User: What surface of this Chitinophaga response regulator transcription factor does the 66-residue minibinder cover?

Target: MKRILVIEDDLLMIHVVELIIQKEGHHADLAYNGKEAAMLLGTYDYDLVIADLKLPFPYLDDLSAQLRNQRARRPMPVILVLPAYFVMDSISSWFGMEAEEIIIRPFSPVELTSKIQALLN

Starting binder: MKTLFELIYEAVEENIGDPDKALKAAFKVRENYKKKYGEPDLDSEEWENFKDSVYNLLAFLREEEQ

Modelled complex:
């Protein structure tokens, strides 16, 4: 059993991702915004982060700092969830962090499961 | 008693074989919920996000049936 942080402001999508994680036998903490995500990262250690880039910009610096701090102490891969129109260079500039995997919305549950399995092995 | 997600889950599950019906049913649930609790209307970007989320839920439910 692993601990996974889901960062997603869409009430339906966050629970769909939670269901996928639970089906794989893992625990999901849910953060609806960057402020909640930063607080959870400061409180708990996570084995994986799944982040949707729709998050409000004002909290991105705090979130990025917490992600870098945890990644400096232990392995914590990141999956970024992106809309199909998103420009990859903007991600690097905006988030200040490199993700291990990227998944494009809409995605199949199998696609997300496969990425989770590859990263948590 | 039931959350909006639980109501939408049930509506999509009842229409698992027809994506258009599942989307319409999910939207009807949201509209009824909005009338009770005063949720704002969706703009065009929010509508696309709603559709994506419903389709992802539908995909999850279809994999559960296999």
């Amino acid at each position: 059993m692993k601990r996974i942080l889901v960062i997603e402001d869409d009430l339906l999508m966050i629970h769909v991702v939670e269901l996928i994680i639970q089906k794989e036998g893992h625990h999901a903490d849910l953060a609806y915004n960057g402020k909640e995500a930063a607080m959870l990262l400061g409180t708990y250690d996570y084995d994986l982060v799944i982040a949707d880039l729709k998050l409000p910009f004002p909290y991105l610096d705090d979130l990025s700092a917490q992600l870098r701090n945890q990644r400096a102490r232990r392995p914590m891969p990141v999956i970024l969830v992106l809309p199909a129109y998103f420009v990859m260079d903007s991600i690097s500039s905006w988030f200040g962090m490199e993700a291990e995997e990227i998944i494009i919305r809409p995605f199949s549950p199998v696609e997300l499961t496969s990425k989770i399995q590859a990263l948590l092995n | 008693m039931k959350t909006l997600f639980e109501l939408i889950y049930e509506a999509v599950e009842e229409n698992i074989g027809d994506p258009d019906k599942a989307l319409k049913a999910a939207f009807k649930v949201r509209e009824n919920y909005k009338k009770k609790y005063g949720e704002p209307d969706l703009d065009s970007e929010e509508w696309e996000n709603f559709k994506d989320s419903v389709y992802n839920l539908l995909a999850f439910l279809r994999e559960e049936e296999q």

Advisor: It covers a hydrophobic helical face, including target Leu12, Met13, Val16 and Leu19, and the neighboring stretch from Arg105 to Val110, with acidic residues alongside. The binder uses its first and third helices. All structures and binding effects here are computed, and none has been tested experimentally.

User: Is D52I/S53Y/N56V/L57A a downgrade from the start?

Advisor: Yes, a large predicted downgrade. Binder Ser53 and Asn56 originally hydrogen-bond to target Asp10 and the Phe107 backbone, while binder Leu57 touches target Val16. The mutant has no reliable pose, so the cause is unclear.

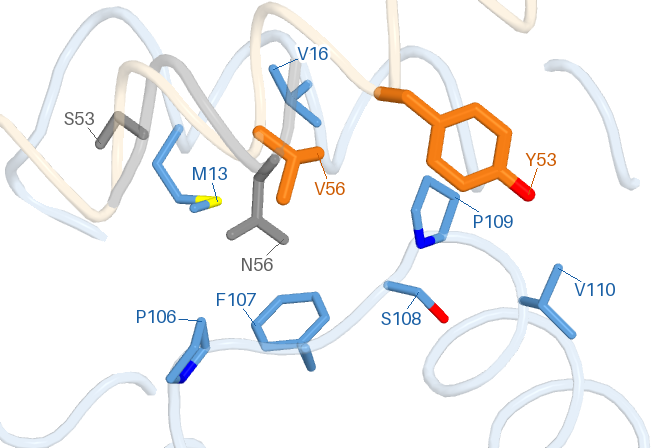
N56V/S53Y near target Met13 and Phe107, with old side chains gray, new ones orange and target residues blue. Only one of the repeated predictions is pictured each time, with dashes for its possible hydrogen bonds; the text goes by what most predictions agree on, which may be fewer bonds.

User: Does F5N/L57I bind more tightly or more loosely?

Advisor: More loosely, by prediction. Binder Phe5 normally covers target Leu12, His15 and Leu19. Small, polar asparagine may cover them poorly, but the pose is uncertain and L57I could contribute.

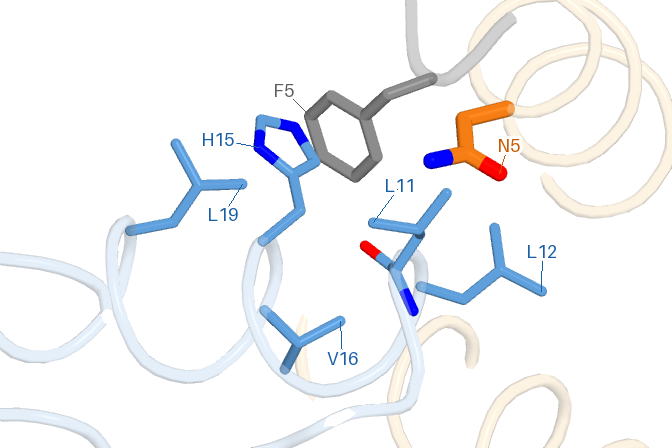
F5N near target Leu12, His15 and Leu19.

User: Any binding penalty from F5L/A59D/F60H/E63Y?

Advisor: Yes, a heavy predicted penalty. Binder Ala59 starts against target Pro109, and binder Phe60 against target Leu19, Ile20 and Lys23. Added polarity may suit these largely nonpolar contacts badly, though no dependable pose shows it.

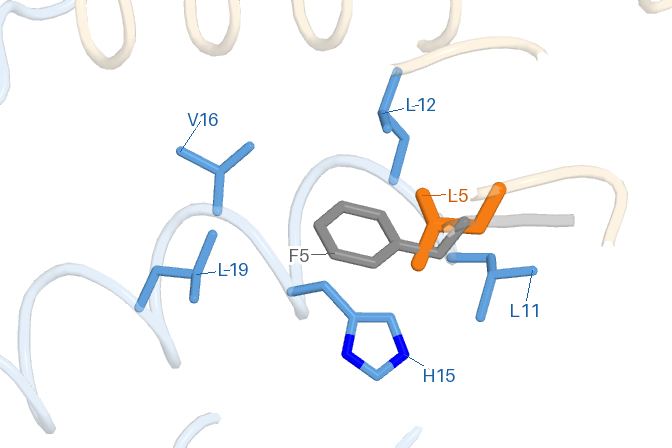
F5L beside target Leu12 and His15.

User: Y9F/D52Y/S53Y/N56W: good idea or bad?

Advisor: Bad; predicted binding drops. Three bulky rings might crowd the area around target Met13, which binder Ser53 and Asn56 ordinarily touch, but the mutant cannot be placed confidently.

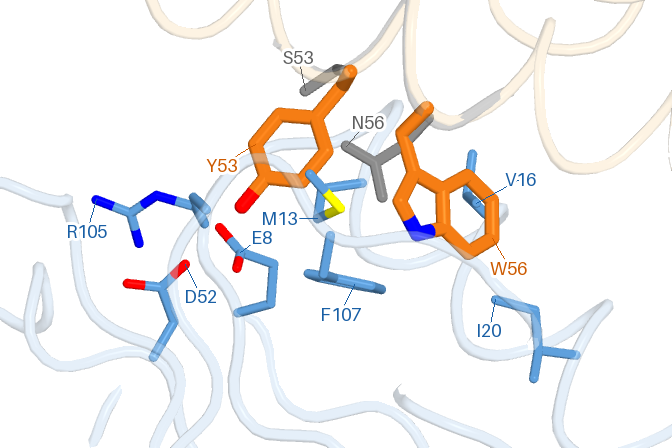
S53Y/N56W laid onto the earlier pose, near target Met13 and Phe107.

User: Should Y9W/D52T count as a downgrade?

Advisor: Yes, a severe one in the model. Binder Tyr9 rests on target Leu19, while binder Asp52 only grazes the target. The replacements' contacts are unresolved, leaving the loss unexplained.

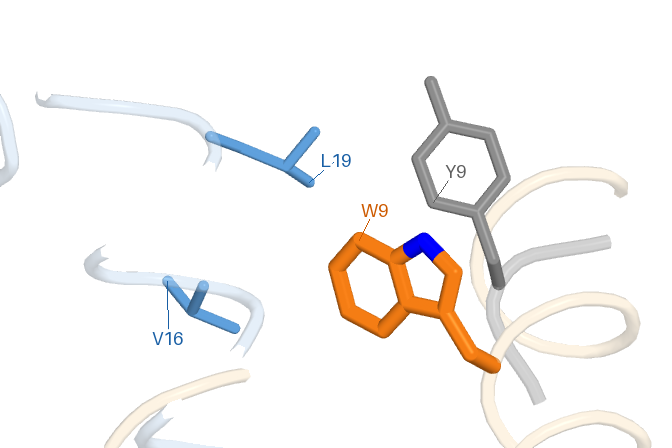
Y9W overlaid on the earlier pose, beside target Val16 and Leu19.

User: Is F5K/I8L/V54Q/E64D tighter or looser?

Advisor: Much looser, computationally. Binder Phe5 and Ile8 originally meet target Leu12, and binder Glu64 pairs with target Lys23. Both areas might suffer, but no trustworthy pose emerges.

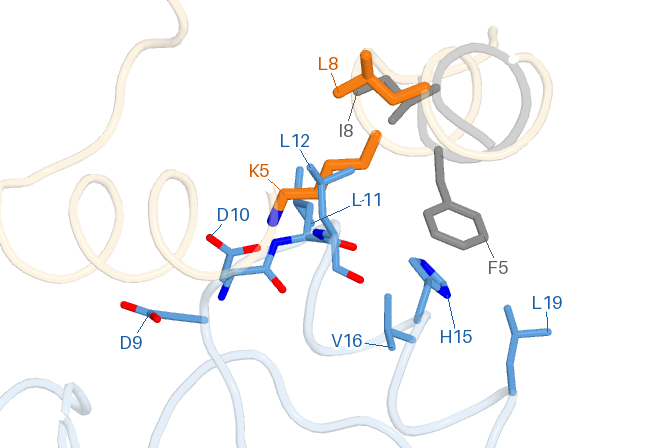
F5K/I8L overlaid on the earlier pose, near target Leu12 and His15.

User: Does F5R/E45D carry a penalty?

Advisor: None predicted, and no bonus, so the start remains the working design. Binder Arg5 lies against target Leu11 and His15, while binder Asp45, like the glutamate, only brushes target Tyr85. Some packing on target Leu12 and Leu19 goes, perhaps offset by gains including a salt bridge from binder Asp52 to target Arg105.

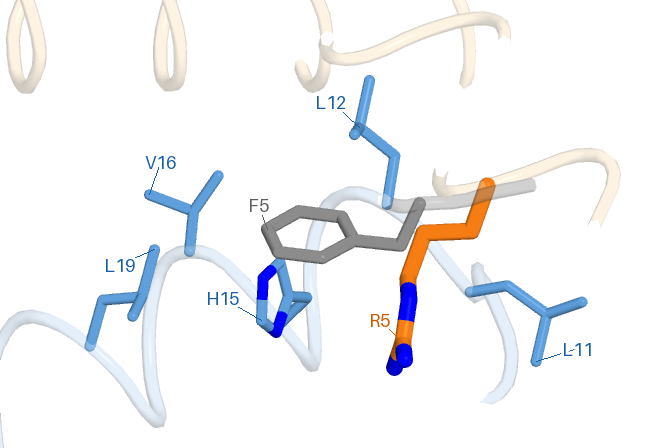
F5R beside target Leu11 and His15.

User: Y55F/N56T: good or bad for binding?

Advisor: Good; predicted affinity rises greatly, making this the working design. Binder Thr56 keeps asparagine's hydrogen bond to the target Phe107 backbone and trades packing on target Met13 for Val16 and Phe107. Threonine's hydroxyl and methyl plausibly suit that mixed site. Binder position 55 has no stable contact before or after, but neither mutation is tested alone.

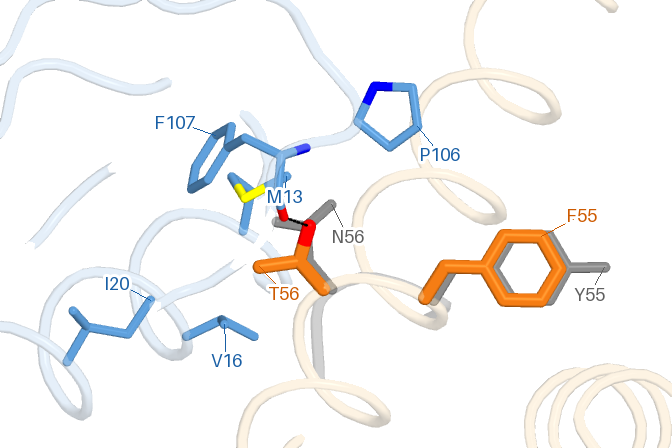
Y55F/N56T near target Val16, Pro106 and Phe107.

User: Is Y9R/E64I a downgrade from that working design?

Advisor: Yes, a predicted downgrade. Binder Arg9 scarcely reaches target Leu19, where tyrosine packs. Binder Ile64 still touches target Lys23 but cannot form glutamate's salt bridge. Either loss could matter.

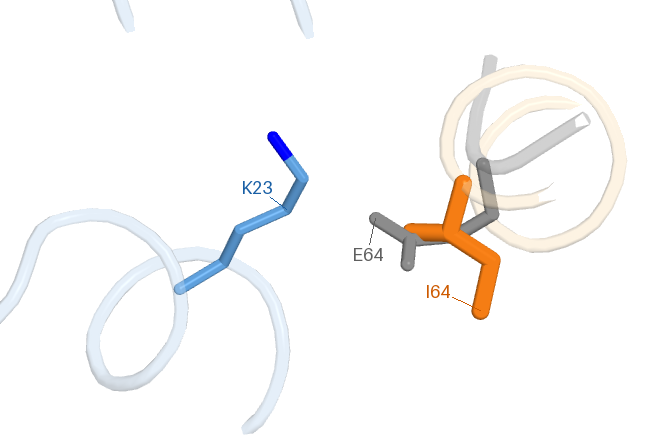
E64I beside target Lys23.

User: Does L57I/F60I tighten or loosen binding?

Advisor: It loosens predicted binding sharply. Both isoleucines retain the old partners, yet binder Phe5 leaves target Leu19, and binder Ser53 loses target Asp10 and Met13. Branching near the backbone may shift how the helix sits.

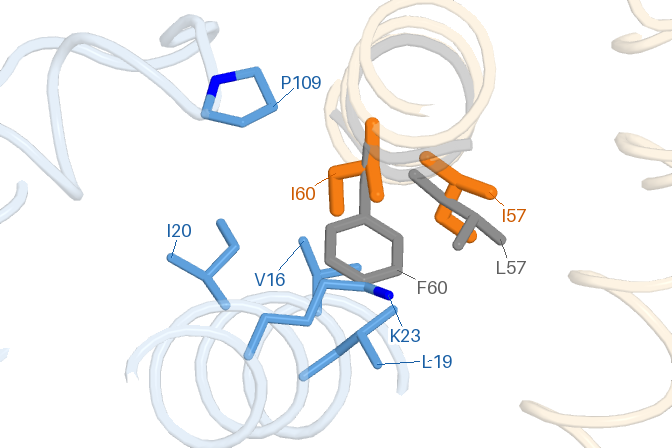
L57I/F60I near target Val16, Leu19 and Ile20.

User: Any penalty from Y9W/D52N/L57F/E63M?

Advisor: Yes, a large one is expected. The original residues touch target Leu19, Pro106, Val16 and Pro109, respectively. Larger rings may fit poorly, but without a credible pose that is conjecture.

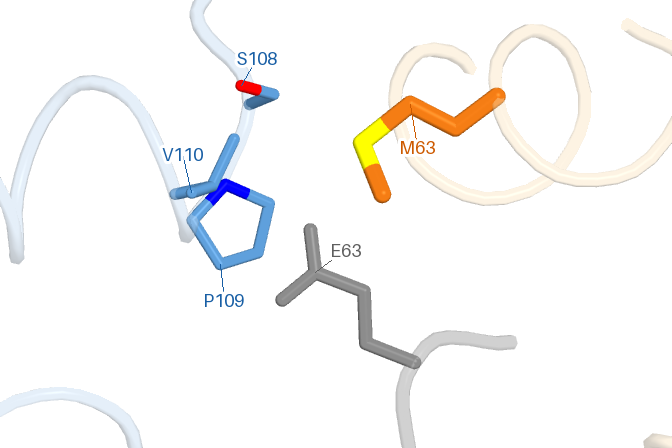
E63M laid onto the earlier pose, beside target Pro109 and Val110.

User: N49D/S53F: good idea or bad?

Advisor: Neither; modeled binding holds steady, and the working design stays. Binder Asp49 replaces a hydrogen bond to target Arg105 with salt bridges to it and Lys54, but nears the like-charged target Asp10. Binder Phe53 gains target Val16, while binder positions 53 and 56 lose their hydrogen bonds. These may cancel.

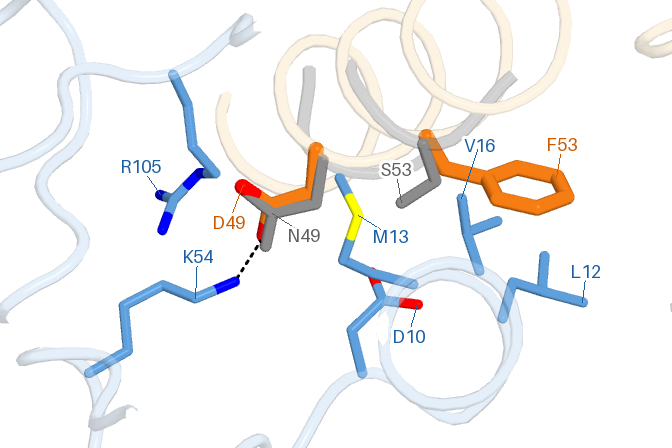
N49D/S53F near target Asp10, Val16, Lys54 and Arg105.

User: Would T56D/A59M be a downgrade?

Advisor: Yes, a steep predicted one. Binder Asp56 gains a salt bridge to target Arg105 but gives up target Val16 and the Phe107 backbone bond. Binder Met59 meets target Ser108 instead of Pro109. The new charge pair apparently cannot compensate.

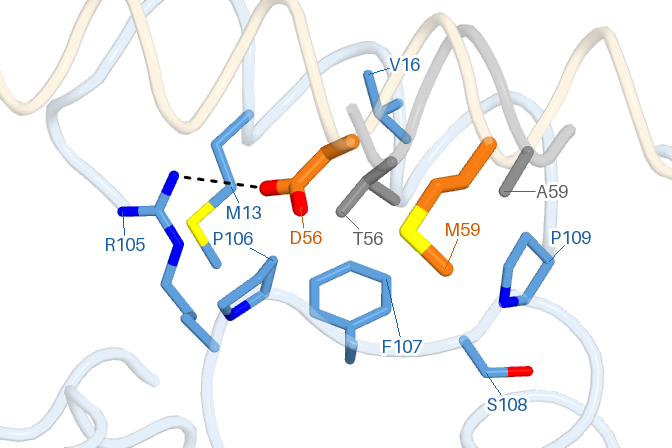
T56D/A59M near target Arg105, Phe107 and Ser108.

User: Does P19F/F50L bind more tightly or more loosely?

Advisor: More tightly in the model, so both mutations carry forward. Binder position 19, in the second helix, has no lasting target contact, and binder Leu50 touches target Leu12 less than phenylalanine does. The benefit may be indirect: binder Phe55 now settles against target Pro106 and Phe107, and binder Asp52 against target Arg105.

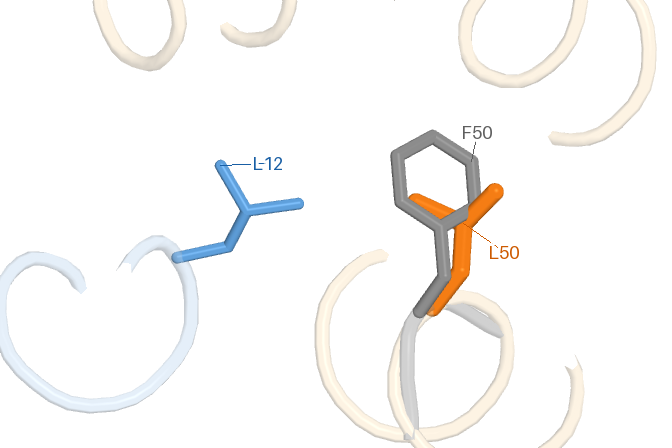
F50L beside target Leu12.

User: Any binding cost to N49S/D52W?

Advisor: Yes, a predicted penalty. Binder position 49 switches its hydrogen bond from target Arg105 to Asp10. Binder Trp52 stays against target Arg105 and Pro106 but lacks aspartate's salt bridge, a possible cause.

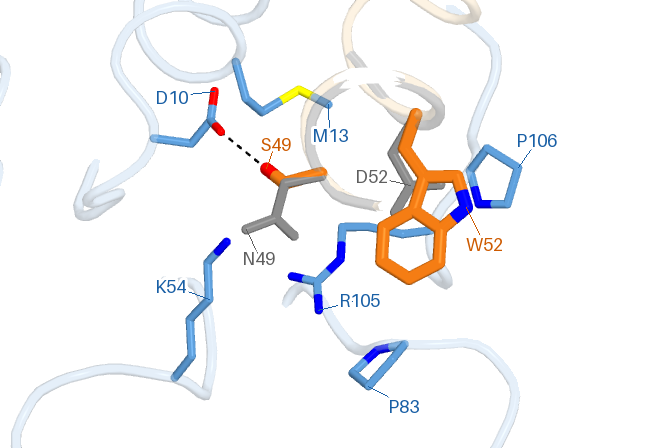
N49S/D52W near target Asp10, Arg105 and Pro106.

User: I8V/Y9K/E39L/N49R: good or bad?

Advisor: Good; predicted affinity rises, and this becomes the working design. Binder Arg49 trades a hydrogen bond to target Arg105 for salt bridges with target Glu8, Asp9 and Asp52, plausibly outweighing repulsion from that arginine. Binder Val8 and Lys9 keep the contacts with target Leu12 and Leu19, and binder Leu39 grazes target Leu11. No single mutation can take the credit.

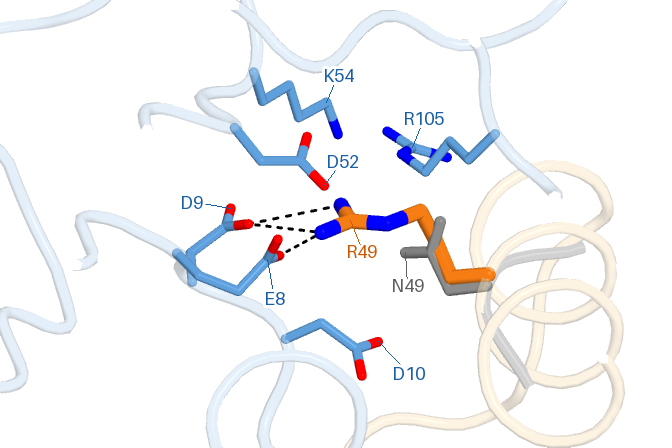
N49R among target Glu8, Asp9, Asp52 and Arg105.

User: Is F5D/E46N/F60N/E63M a step down?

Advisor: Yes, a long step down in predicted binding. Binder Phe5 and Phe60 together cover the target helix from Leu12 to Lys23. Small polar replacements probably forfeit that packing, although the mutant's placement is uncertain.

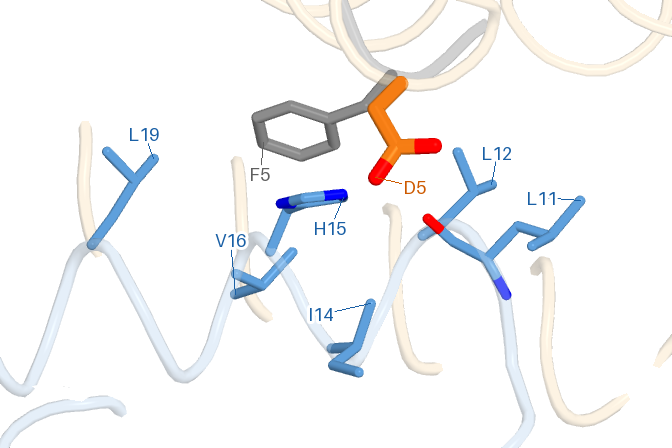
F5D overlaid on the earlier pose, near target Leu12, Val16 and Leu19.

User: Tighter or looser with R49H/L57F?

Advisor: Far looser, as modeled. Binder His49 offers hydrogen bonds in place of arginine's salt bridges. Binder Phe57 adds target Leu12 to its Val16 contact, but binder Leu4 and Phe5 lose packing, perhaps displaced by the larger ring.

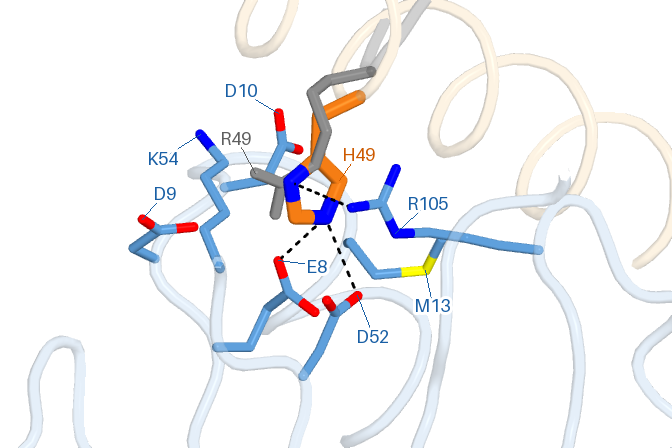
R49H near target Glu8, Asp52 and Arg105.

User: Any penalty from R49K/D52N/F55L/E64L?

Advisor: Yes, a large computed penalty. Binder Lys49 preserves arginine's salt bridges, but those from binder positions 52 and 64 to target Arg105 and Lys23 vanish. Binder Leu55 loses target Phe107, and binder Ser53 its hydrogen bonds. A new bridge from binder Asp43 to target Lys54 seems insufficient.

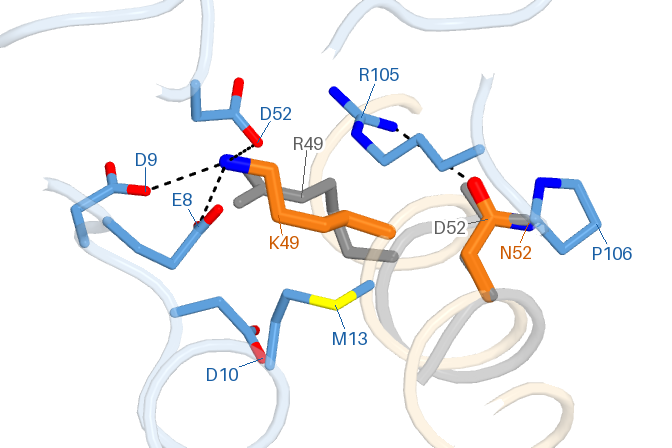
R49K/D52N near target Glu8, Asp9 and Arg105.

User: Which design comes out best overall?

Advisor: The one carrying I8V/Y9K/P19F/E39L/N49R/F50L/Y55F/N56T. It is predicted to bind far better than the start, with a confidently modeled interface.

Final binder: MKTLFELVKEAVEENIGDFDKALKAAFKVRENYKKKYGLPDLDSEEWERLKDSVFTLLAFLREEEQ

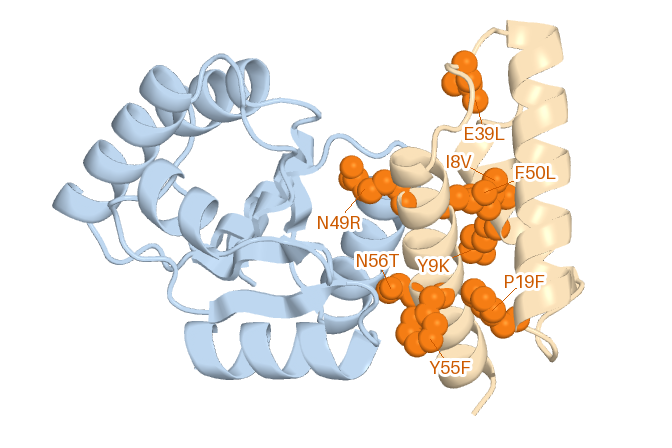
The final complex, with the target pale blue, the binder pale orange and side chains that differ from the start as orange spheres.

User: What does this target want from a binder?

Advisor: The predictions favor hydrophobic cover of the target helix by binder Phe5, Leu57 and Phe60, although arginine is tolerated at position 5 in one mutant. Along target Pro106 to Pro109, they favor binder Phe55, a small Ala59, and Thr56, which combines packing with a bond to the target backbone. They also favor matched polar partners: binder Arg49 at the target's acidic cluster, and binder Asp52, Ser53 and Glu64 facing target Arg105, Asp10 and Lys23, respectively.

They disfavor mutants that put small polar residues at binder positions 5 or 60, reshape Leu57, or remove the negative charge at 52 or 64. Every mutant combines several mutations, so these preferences for individual positions remain inferences.